The target is a bacterial N-(5'-phosphoribosyl)anthranilate isomerase.

Target sequence: MVKVKICGITNLEDALFCAKEGADYIGVITYPKSPRYTSKEKRLEIIKALEGLNVKKVAVVVNEPYEFIKELLDEGFDLIQLHGDEDIELGKRVGLDKVIKVFRVKEEIPKVGEWEKAYAILLDTFSKEAYGGTGKTFNWEIAKKLVEEGHKVFLSGGLNPENVKEGIEFVKPYGVDVSSGVEKEKGKKDFKKVREFIKRTKSE

Starting nanobody, numbered sequentially along the chain: QVQLQESGGGLVQAGGSLRLSCAASGNIERYFLVGWYRQAPGKEREFVAGIILGRPYYADSVKGRFTISRDNAKNTVYLQMNSLKPEDTAVYYCAALDEYRDKYYWGQGTQVTVSS

The two are predicted to dock like this:
């Protein structure tokens, strides 16, 4: 069954609603320039609220030093999503089994081999040309090829309730990742869209 | 649509206690969240405490001092506020969140003022 990751969670009610609806992963963004940035006080509240629930807590970082990442793990995050230009040596120091490495797909197959032992890779397949009425893009072809090579892949980039099922059927990923596609405004989830996204991911 | 009516606000000295009540016009158990938010002058409304999926949750700033409870027979939610501090001064709003409509229902608010 395809896994669901809801990223950009900024508050308790959104976190608990997503967990209740069957999200497998909750992502919290820790870099201040994101419109979905979540302060230390708020992320600690989210971590504590999710204790004992069947959901993994993912901290999203952009080019942070190991010491900050260790603090996030000590706070109770289960996984670290490396969303910047982090090298494999940082991933090894963190522990590859706790790392989701992000690659932005730009119409070429990214070189993911160093990260084979990571918990997963996340492929940001966003393309402006994908908004032309179908979900299929050349970047989804690239994601499909990496899945067929045996990589554990989160499909990401421009997903929403209307296109996620097509993405799953074409790419056959380990999981799907969504942020803005299930929001009513930046940093606030739309409960109807979240429910529909999870339902369409988990059906069939 | 649920209607919410707060009571119990007022003026209290620092270190004191207040108990807020929120009477609901209908079944409070149907809501994803029933609880309390507050808004100090010039600030955004912020979460204080809520019963979410049957469990109590608290903002870090009030944990250990405030206790939320409910009486389902009376459709009433309570906020016991102990060891009050001047920074707790705010208008306190009762809230219910309908997860199916993705809609908050709010009370009119009750003023809590904590003098130093």
């Amino acid at each position: 069954m395809v896994k669901v990751k809801i990223c950009g969670i900024t508050n308790l009610e959104d976190a608990l609603f997503c967990a209740k609806e069957g999200a497998d992963y909750i992502g919290v963004i820790t870099y201040p320039k994101s419109p979905r940035y979540t302060s230390k006080e708020k992320r600690l509240e989210i971590i504590k609220a999710l204790e004992g629930l069947n959901v993994k807590k993912v901290a999203v970082v952009v080019n942070e030093p190991y010491e900050f990442i260790k603090e996030l793990l000590d706070e109770g995050f289960d996984l670290i999503q490396l969303h910047g230009d982090e090298d494999i040596e940082l991933g090894k120091r963190v522990g590859l089994d706790k790392v989701i490495k992000v690659f932005r797909v730009k119409e070429e197959i990214p070189k993911v081999g160093e990260w084979e032992k990571a918990y997963a890779i996340l492929l940001d397949t966003f393309s402006k040309e994908a908004y032309g009425g179908t979900g299929k893009t050349f970047n989804w072809e690239i994601a499909k090829k990496l899945v067929e090579e045996g990589h554990k892949v989160f499909l990401s980039g421009g997903l929403n309730p209307e296109n996620v099922k097509e993405g799953i059927e074409f790419v056959k990923p380990y999981g799907v990742d969504v942020s803005s596609g299930v929001e009513k405004e930046k940093g606030k989830k739309d409960f109807k869209k979240v429910r529909e996204f999870i339902k369409r991911t988990k059906s069939e | 649509q649920v209607q919410l009516q707060e009571s119990g606000g007022g003026l209290v000295q620092a270190g004191g206690s207040l108990r807020l009540s929120c009477a609901a016009s209908g079944n409070i158990e149907r809501y994803f969240l029933v609880g309390w938010y507050r808004q100090a002058p010039g600030k955004e409304r912020e979460f204080v405490a809520g019963i979410i999926l049957g469990r109590p949750y608290y903002a870090d700033s009030v944990k250990g001092r405030f206790t939320i409870s409910r009486d389902n027979a009376k459709n009433t939610v309570y906020l016991q506020m102990n060891s009050l501090k001047p920074e707790d001064t705010a208008v306190y709003y009762c809230a219910a969140l309908d997860e199916y409509r993705d809609k908050y229902y709010w009370g009119q608010g009750t003023q809590v003022t904590v003098s130093s």

All structures and binding changes described here are a computational model's predictions, not experimental observations.

## Design 1: CDR1 and CDR2

The nanobody takes three substitutions: phenylalanine 32 to tyrosine, leucine 53 to arginine and tyrosine 57 to phenylalanine. Predicted affinity falls sharply, and no reliable pose emerges. Binder Phe32 originally rests against target Glu13, Leu16, Phe17, Lys20 and Phe191, where an added hydroxyl may fit poorly. Arg53 could also repel target Lys20, which the leucine touches, but neither effect is isolated.

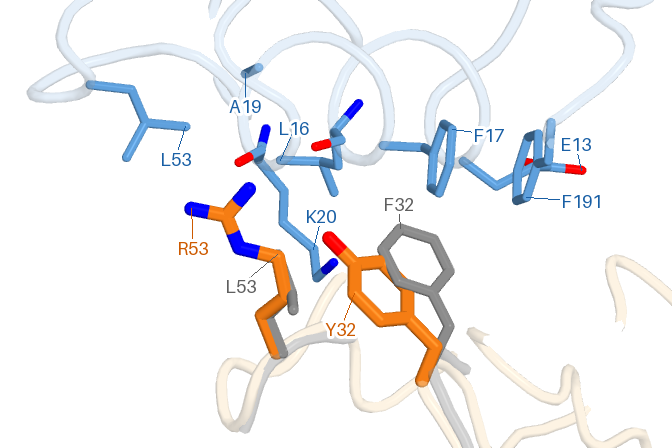
Phenylalanine 32 to tyrosine and leucine 53 to arginine, overlaid near target Leu16, Phe17 and Lys20, with old side chains gray, new ones orange and target residues blue. Each close-up shows one of several predicted models, with close polar atoms joined by dashes; a bond that most other predictions lack is treated as absent in the text.

## Design 2: two CDR3 aromatics

Changing aspartate 102 to tyrosine and tyrosine 104 to tryptophan makes predicted binding much weaker, leaving the placement uncertain. In the starting design, binder Asp102 forms a salt bridge with target Lys184 and a hydrogen bond to the target's Phe191 backbone, while Tyr104 hydrogen-bonds to target Glu13. Either larger side chain could be responsible.

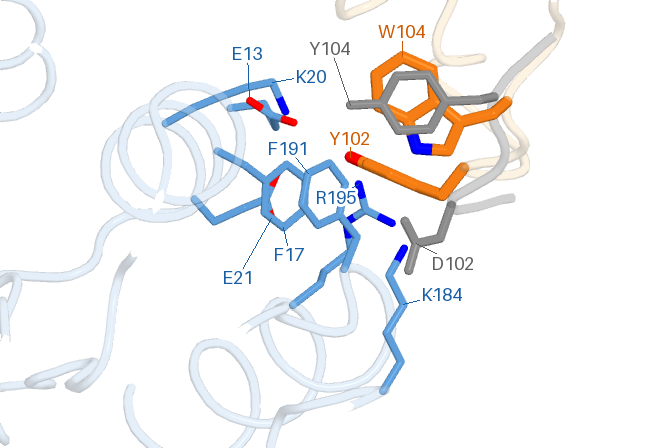
Aspartate 102 to tyrosine and tyrosine 104 to tryptophan, overlaid near target Glu13, Lys184 and Phe191.

## Design 3: a larger ring at 32

With phenylalanine 32 to tryptophan alone, the nanobody is expected to be a far weaker binder and finds no convincing pose. The indole is probably too large for the space the phenyl ring fills beside target Leu16, Phe17 and Phe191.

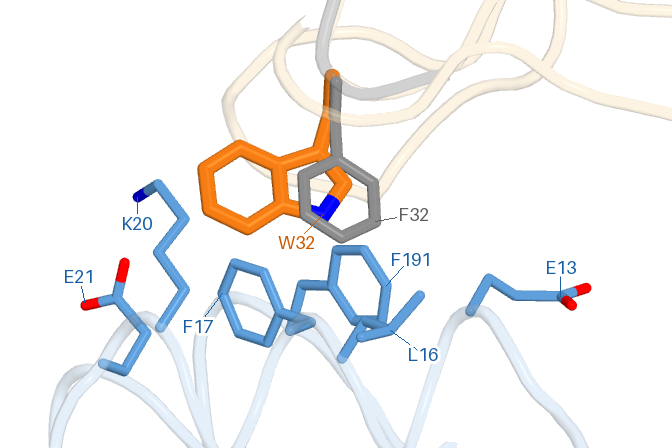
Phenylalanine 32 to tryptophan, overlaid near target Leu16, Phe17 and Phe191.

## Design 4: threonine at 104

After tyrosine 104 to threonine, the modelled interface deteriorates severely and the binding position is unresolved. Threonine keeps a hydroxyl but is likely too short to reach target Glu13, the tyrosine's partner.

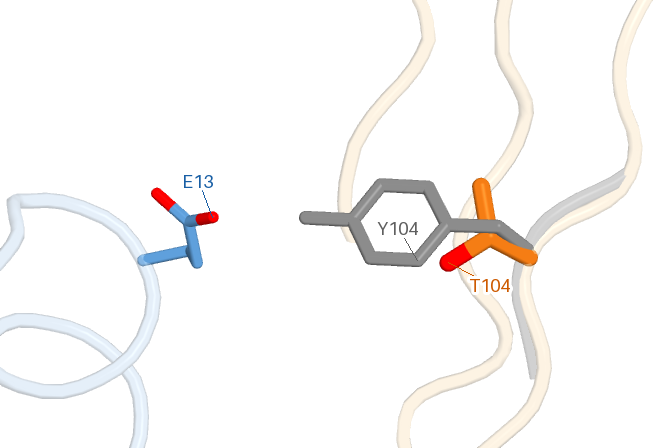
Tyrosine 104 to threonine, overlaid near target Glu13.

## Design 5: positions 99 and 104

Glutamate 99 to aspartate is paired with tyrosine 104 to tryptophan. Predicted affinity rises, and this becomes the current lead. Binder Asp99 keeps the salt bridge to target Lys20 and the packing against Phe17 and Phe191, but trades the salt bridge with target Arg195 for a hydrogen bond through its own backbone.

Trp104 lies against target Glu13 without the tyrosine's hydrogen bond, suggesting that a large ring matters more than that bond. Its acceptance here also points to Tyr102 as the likelier problem in design 2.

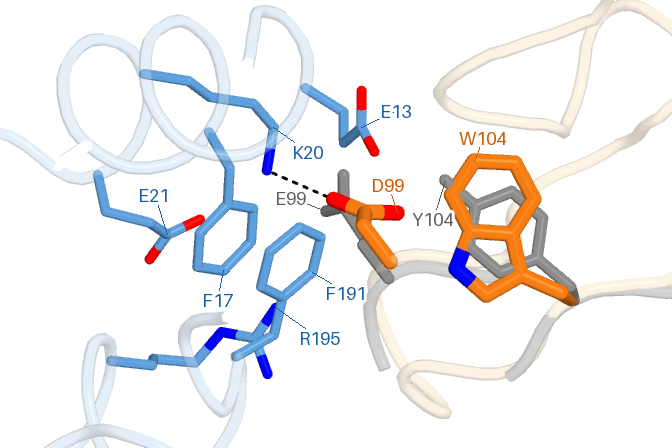
Glutamate 99 to aspartate and tyrosine 104 to tryptophan, with target Glu13, Lys20 and Arg195.

## Design 6: a charge at 32

Substituting phenylalanine 32 to lysine gives a nanobody predicted to bind far more weakly than the current lead, with no dependable pose. Although target Glu13 is nearby, lysine probably covers target Leu16 and Phe17 poorly and brings a positive charge toward target Lys20.

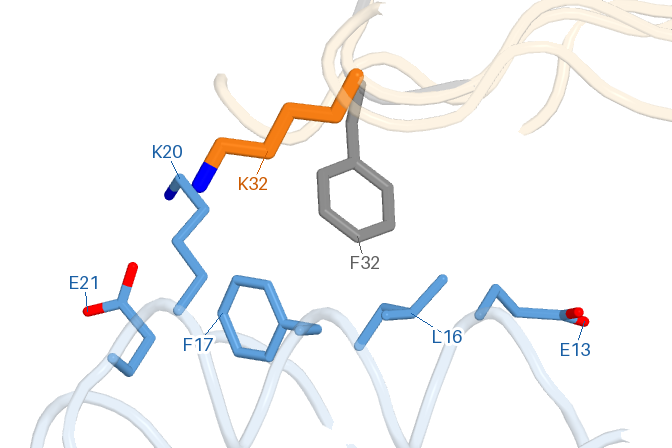
Phenylalanine 32 to lysine, overlaid near target Glu13, Leu16, Phe17 and Lys20.

## Design 7: an amide at 102

The substitution is aspartate 102 to asparagine, and predicted affinity falls steeply. Binder Asn102 still touches target Phe191 but loses both the Lys184 salt bridge and the hydrogen bond to the Phe191 backbone. Relieving the like-charge contact with target Asp190 apparently cannot compensate.

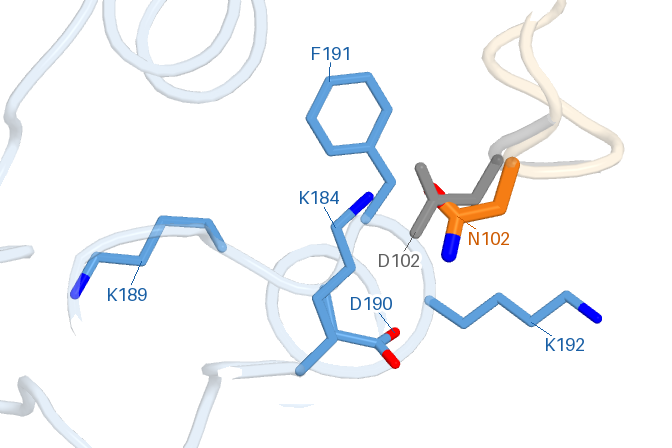
Aspartate 102 to asparagine, with target Lys184, Asp190 and Phe191.

## Design 8: all three CDRs

This design combines phenylalanine 32 to valine, alanine 59 to arginine and arginine 101 to aspartate. Predicted binding is much weaker, and the model cannot place the nanobody reliably. In the current lead, binder Ala59 and Arg101 only graze target Glu45 and Lys192, respectively. Shrinking the well-packed Phe32 is the likeliest cause, though the others may contribute.

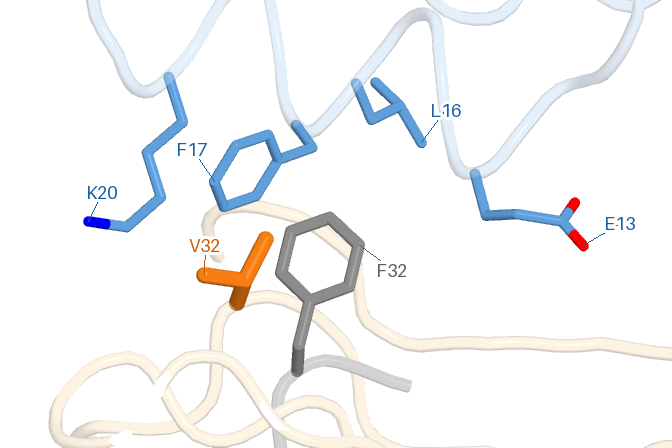
Phenylalanine 32 to valine, with target Glu13, Leu16, Phe17 and Lys20.

## Design 9: positions 53, 57 and 99

With leucine 53 to methionine, tyrosine 57 to arginine and aspartate 99 to leucine, the modelled interface deteriorates greatly and no clear pose remains. Leucine cannot reproduce the salt bridge from binder Asp99 to target Lys20. Arginine also replaces a ring that covers target Leu16 and Ala49, so there are several plausible causes.

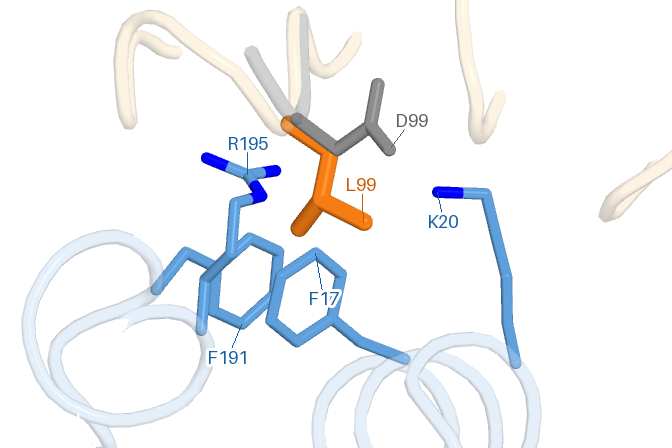
Aspartate 99 to leucine, overlaid near target Phe17, Lys20, Phe191 and Arg195.

## Design 10: three CDR3 substitutions

The substitutions are aspartate 99 to glutamate, aspartate 102 to serine and lysine 103 to glutamate. The result is expected to be a stronger binder and becomes the current lead, retaining Trp104.

The longer Glu99 again forms salt bridges with both target Lys20 and Arg195. Ser102 gives up the target Lys184 salt bridge but escapes the repulsion from Asp190 and adds packing against Lys192. Unlike asparagine, it keeps the hydrogen bond to the target's Phe191 backbone. Position 103 makes no lasting contact before or after, and binder Asp60 now lies near the like-charged target Glu45. No single substitution can take the credit.

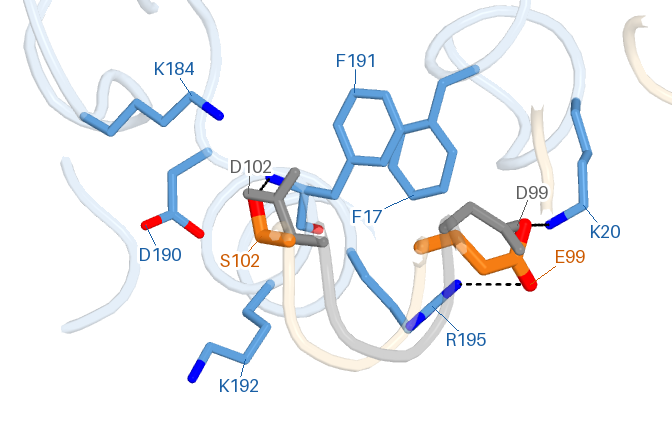
Aspartate 99 to glutamate and aspartate 102 to serine, with target Lys20, Phe191, Lys192 and Arg195.

## Design 11: histidine at 102

Predicted binding is weaker after serine 102 to histidine. The hydrogen bond to the target's Phe191 backbone survives, while packing moves from target Lys192 to Lys184 and Asp190. That bond alone is evidently not enough, and a smaller side chain may fit this loop better.

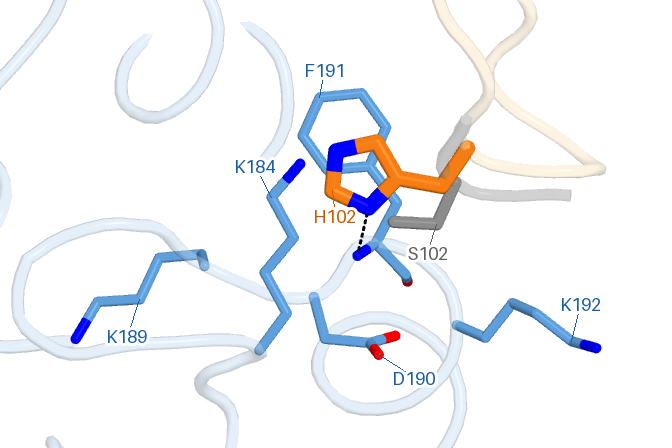
Serine 102 to histidine, with target Lys184, Asp190, Phe191 and Lys192.

## Design 12: positions 32, 57 and 102

Together, phenylalanine 32 to leucine, tyrosine 57 to glutamine and serine 102 to leucine make predicted affinity fall. The nanobody shifts on the target. Binder Leu32 loses target Glu13 and Phe191 while touching Lys20, Gln57 trades packing on target Leu12, Leu16 and Ala49 for a hydrogen bond to the Glu51 backbone, and Leu102 loses serine's hydrogen bond.

Binder Leu33, Ile52 and Leu53 gain packing, but framework Phe47 leaves target Leu12 and Asp60 loses its backbone hydrogen bond to target Glu45. The new contacts seem not to repay those lost.

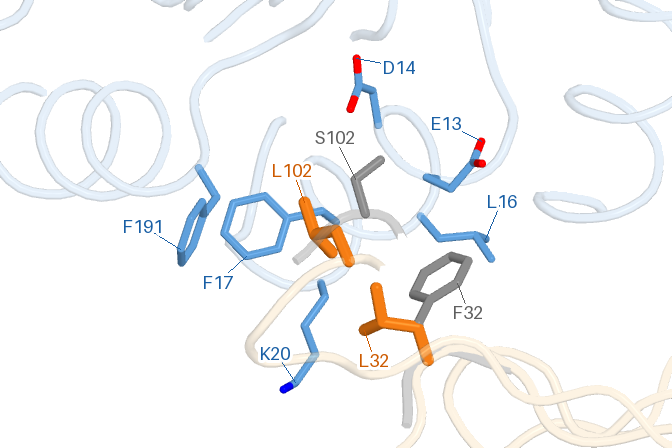
Phenylalanine 32 to leucine and serine 102 to leucine near target Leu16, Phe17 and Phe191, with the old binder overlaid on the new pose.

## Design 13: charge reversal at 101

With arginine 101 to glutamate, the nanobody is predicted to bind more tightly and becomes the current lead. Both side chains only brush target Lys192, so direct contacts do not explain the gain. A negative charge may be more compatible with that lysine, although no salt bridge appears.

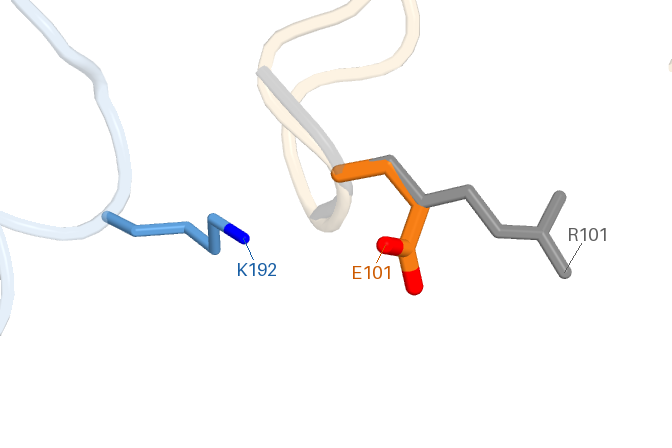
Arginine 101 to glutamate, with target Lys192.

## Design 14: positions 52, 97 and 102

The next design carries isoleucine 52 to arginine, leucine 97 to isoleucine and serine 102 to arginine. Predicted affinity falls drastically, with no trustworthy pose. Arg52 brings charge to a position that packs against target Leu12 and Leu16, and Ile97 reshapes a contact with target Glu13 and Phe191. Arg102 may crowd the loop where serine hydrogen-bonds to target Lys184 and Phe191. Their effects cannot be separated.

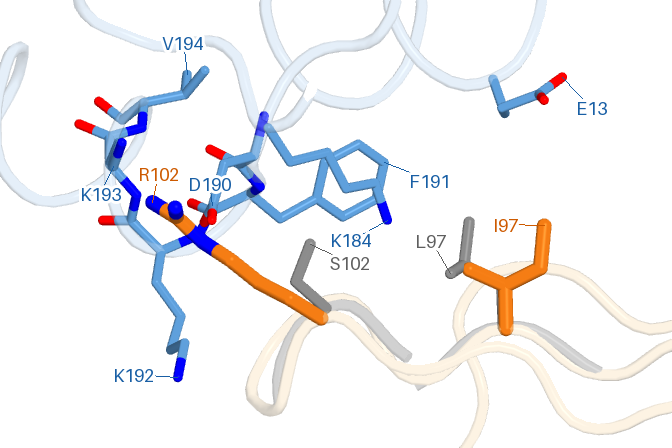
Serine 102 to arginine and leucine 97 to isoleucine, overlaid near target Glu13, Lys184 and Phe191.

## Design 15: branched side chains in CDR3

Leucine 97 to valine and glutamate 99 to isoleucine yield what is expected to be a much weaker binder, whose placement is uncertain. Valine has less reach toward target Phe191, and isoleucine cannot form salt bridges with target Lys20 and Arg195. As in design 9, losing the acid at 99 is a plausible but unisolated cause.

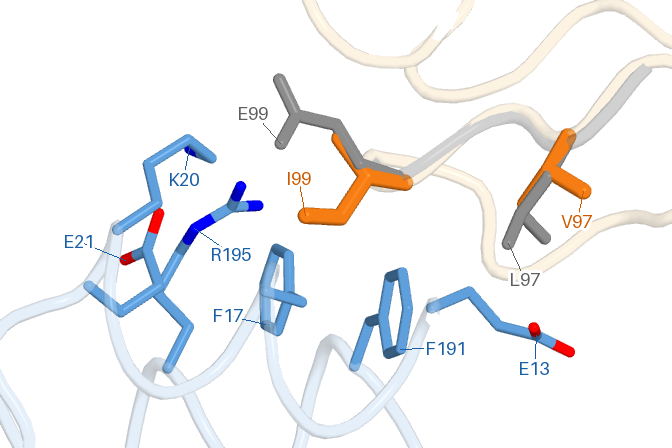
Glutamate 99 to isoleucine and leucine 97 to valine, overlaid near target Lys20, Phe191 and Arg195.

## Design 16: neighbours in CDR2

On changing isoleucine 52 to leucine and leucine 53 to lysine, the modelled interface deteriorates badly and no pose is well supported. As in design 1, a positive side chain replaces one that touches target Lys20, so repulsion is possible. Leucine's different branching at 52 could also disturb packing against target Leu12 and Leu16.

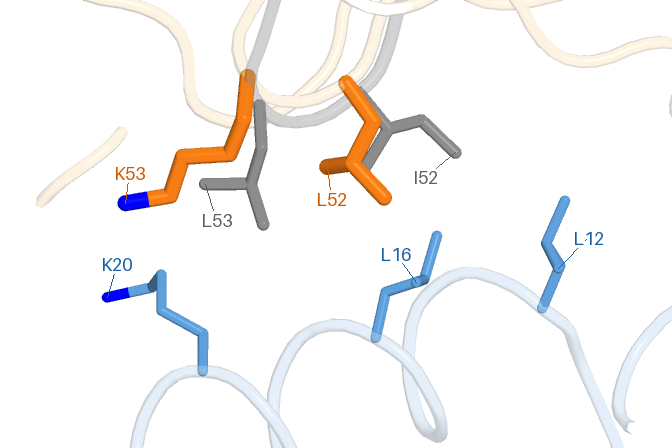
Isoleucine 52 to leucine and leucine 53 to lysine, overlaid near target Leu12, Leu16 and Lys20.

## Design 17: aliphatics at 32 and 53

Phenylalanine 32 to leucine with leucine 53 to isoleucine makes predicted binding weaker. Binder Leu32 keeps target Phe17 and Phe191 but loses Glu13, Leu16 and Lys20. Ile53 adds target Leu16 to its Lys20 contact, while binder Asp60 loses its backbone hydrogen bond to target Glu45. Leucine seems to fill the site at 32 only partly.

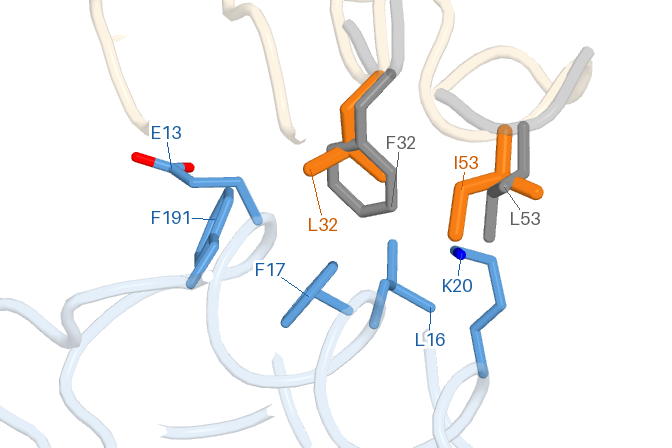
Phenylalanine 32 to leucine and leucine 53 to isoleucine, with target Leu16, Phe17, Lys20 and Phe191.

## What the predictions favor

Design 13 is the best overall, with a confidently modelled interface and much stronger predicted binding than the start. It carries arginine 101 to glutamate, aspartate 102 to serine, lysine 103 to glutamate and tyrosine 104 to tryptophan.

Final sequence: QVQLQESGGGLVQAGGSLRLSCAASGNIERYFLVGWYRQAPGKEREFVAGIILGRPYYADSVKGRFTISRDNAKNTVYLQMNSLKPEDTAVYYCAALDEYESEWYWGQGTQVTVSS

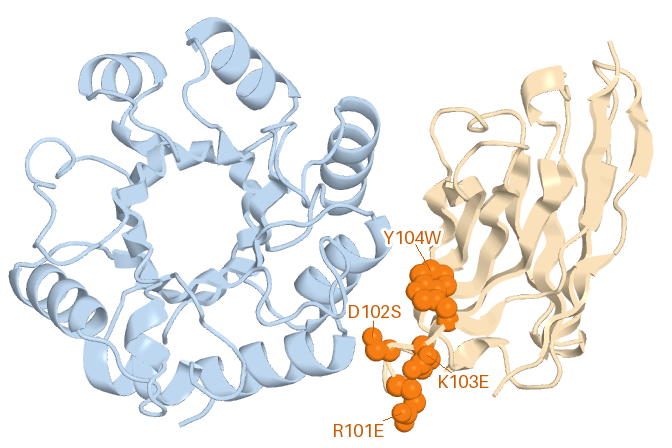
The final complex, with the target pale blue, the binder pale orange and side chains that differ from the start as orange spheres.

The predictions favor covering target Leu12, Leu16, Phe17 and Phe191 with closely fitting hydrophobic side chains. Binder Phe32 is central, as every design replacing it fares worse. Ile52, Leu53, Tyr57 and Leu97 are also worth keeping, though they are only tested in combinations.

Around that patch, the model prefers an acid at binder position 99 facing target Lys20 and Arg195, and a large aromatic at 104 against target Glu13. At 102 it favors a small polar residue that hydrogen-bonds to the target's Phe191 backbone, and at 101 glutamate over arginine. Avoid resizing or charging position 32, nonpolar residues at 99, a short side chain at 104, bulky residues or asparagine at 102, and probably positive charge at 53 beside target Lys20.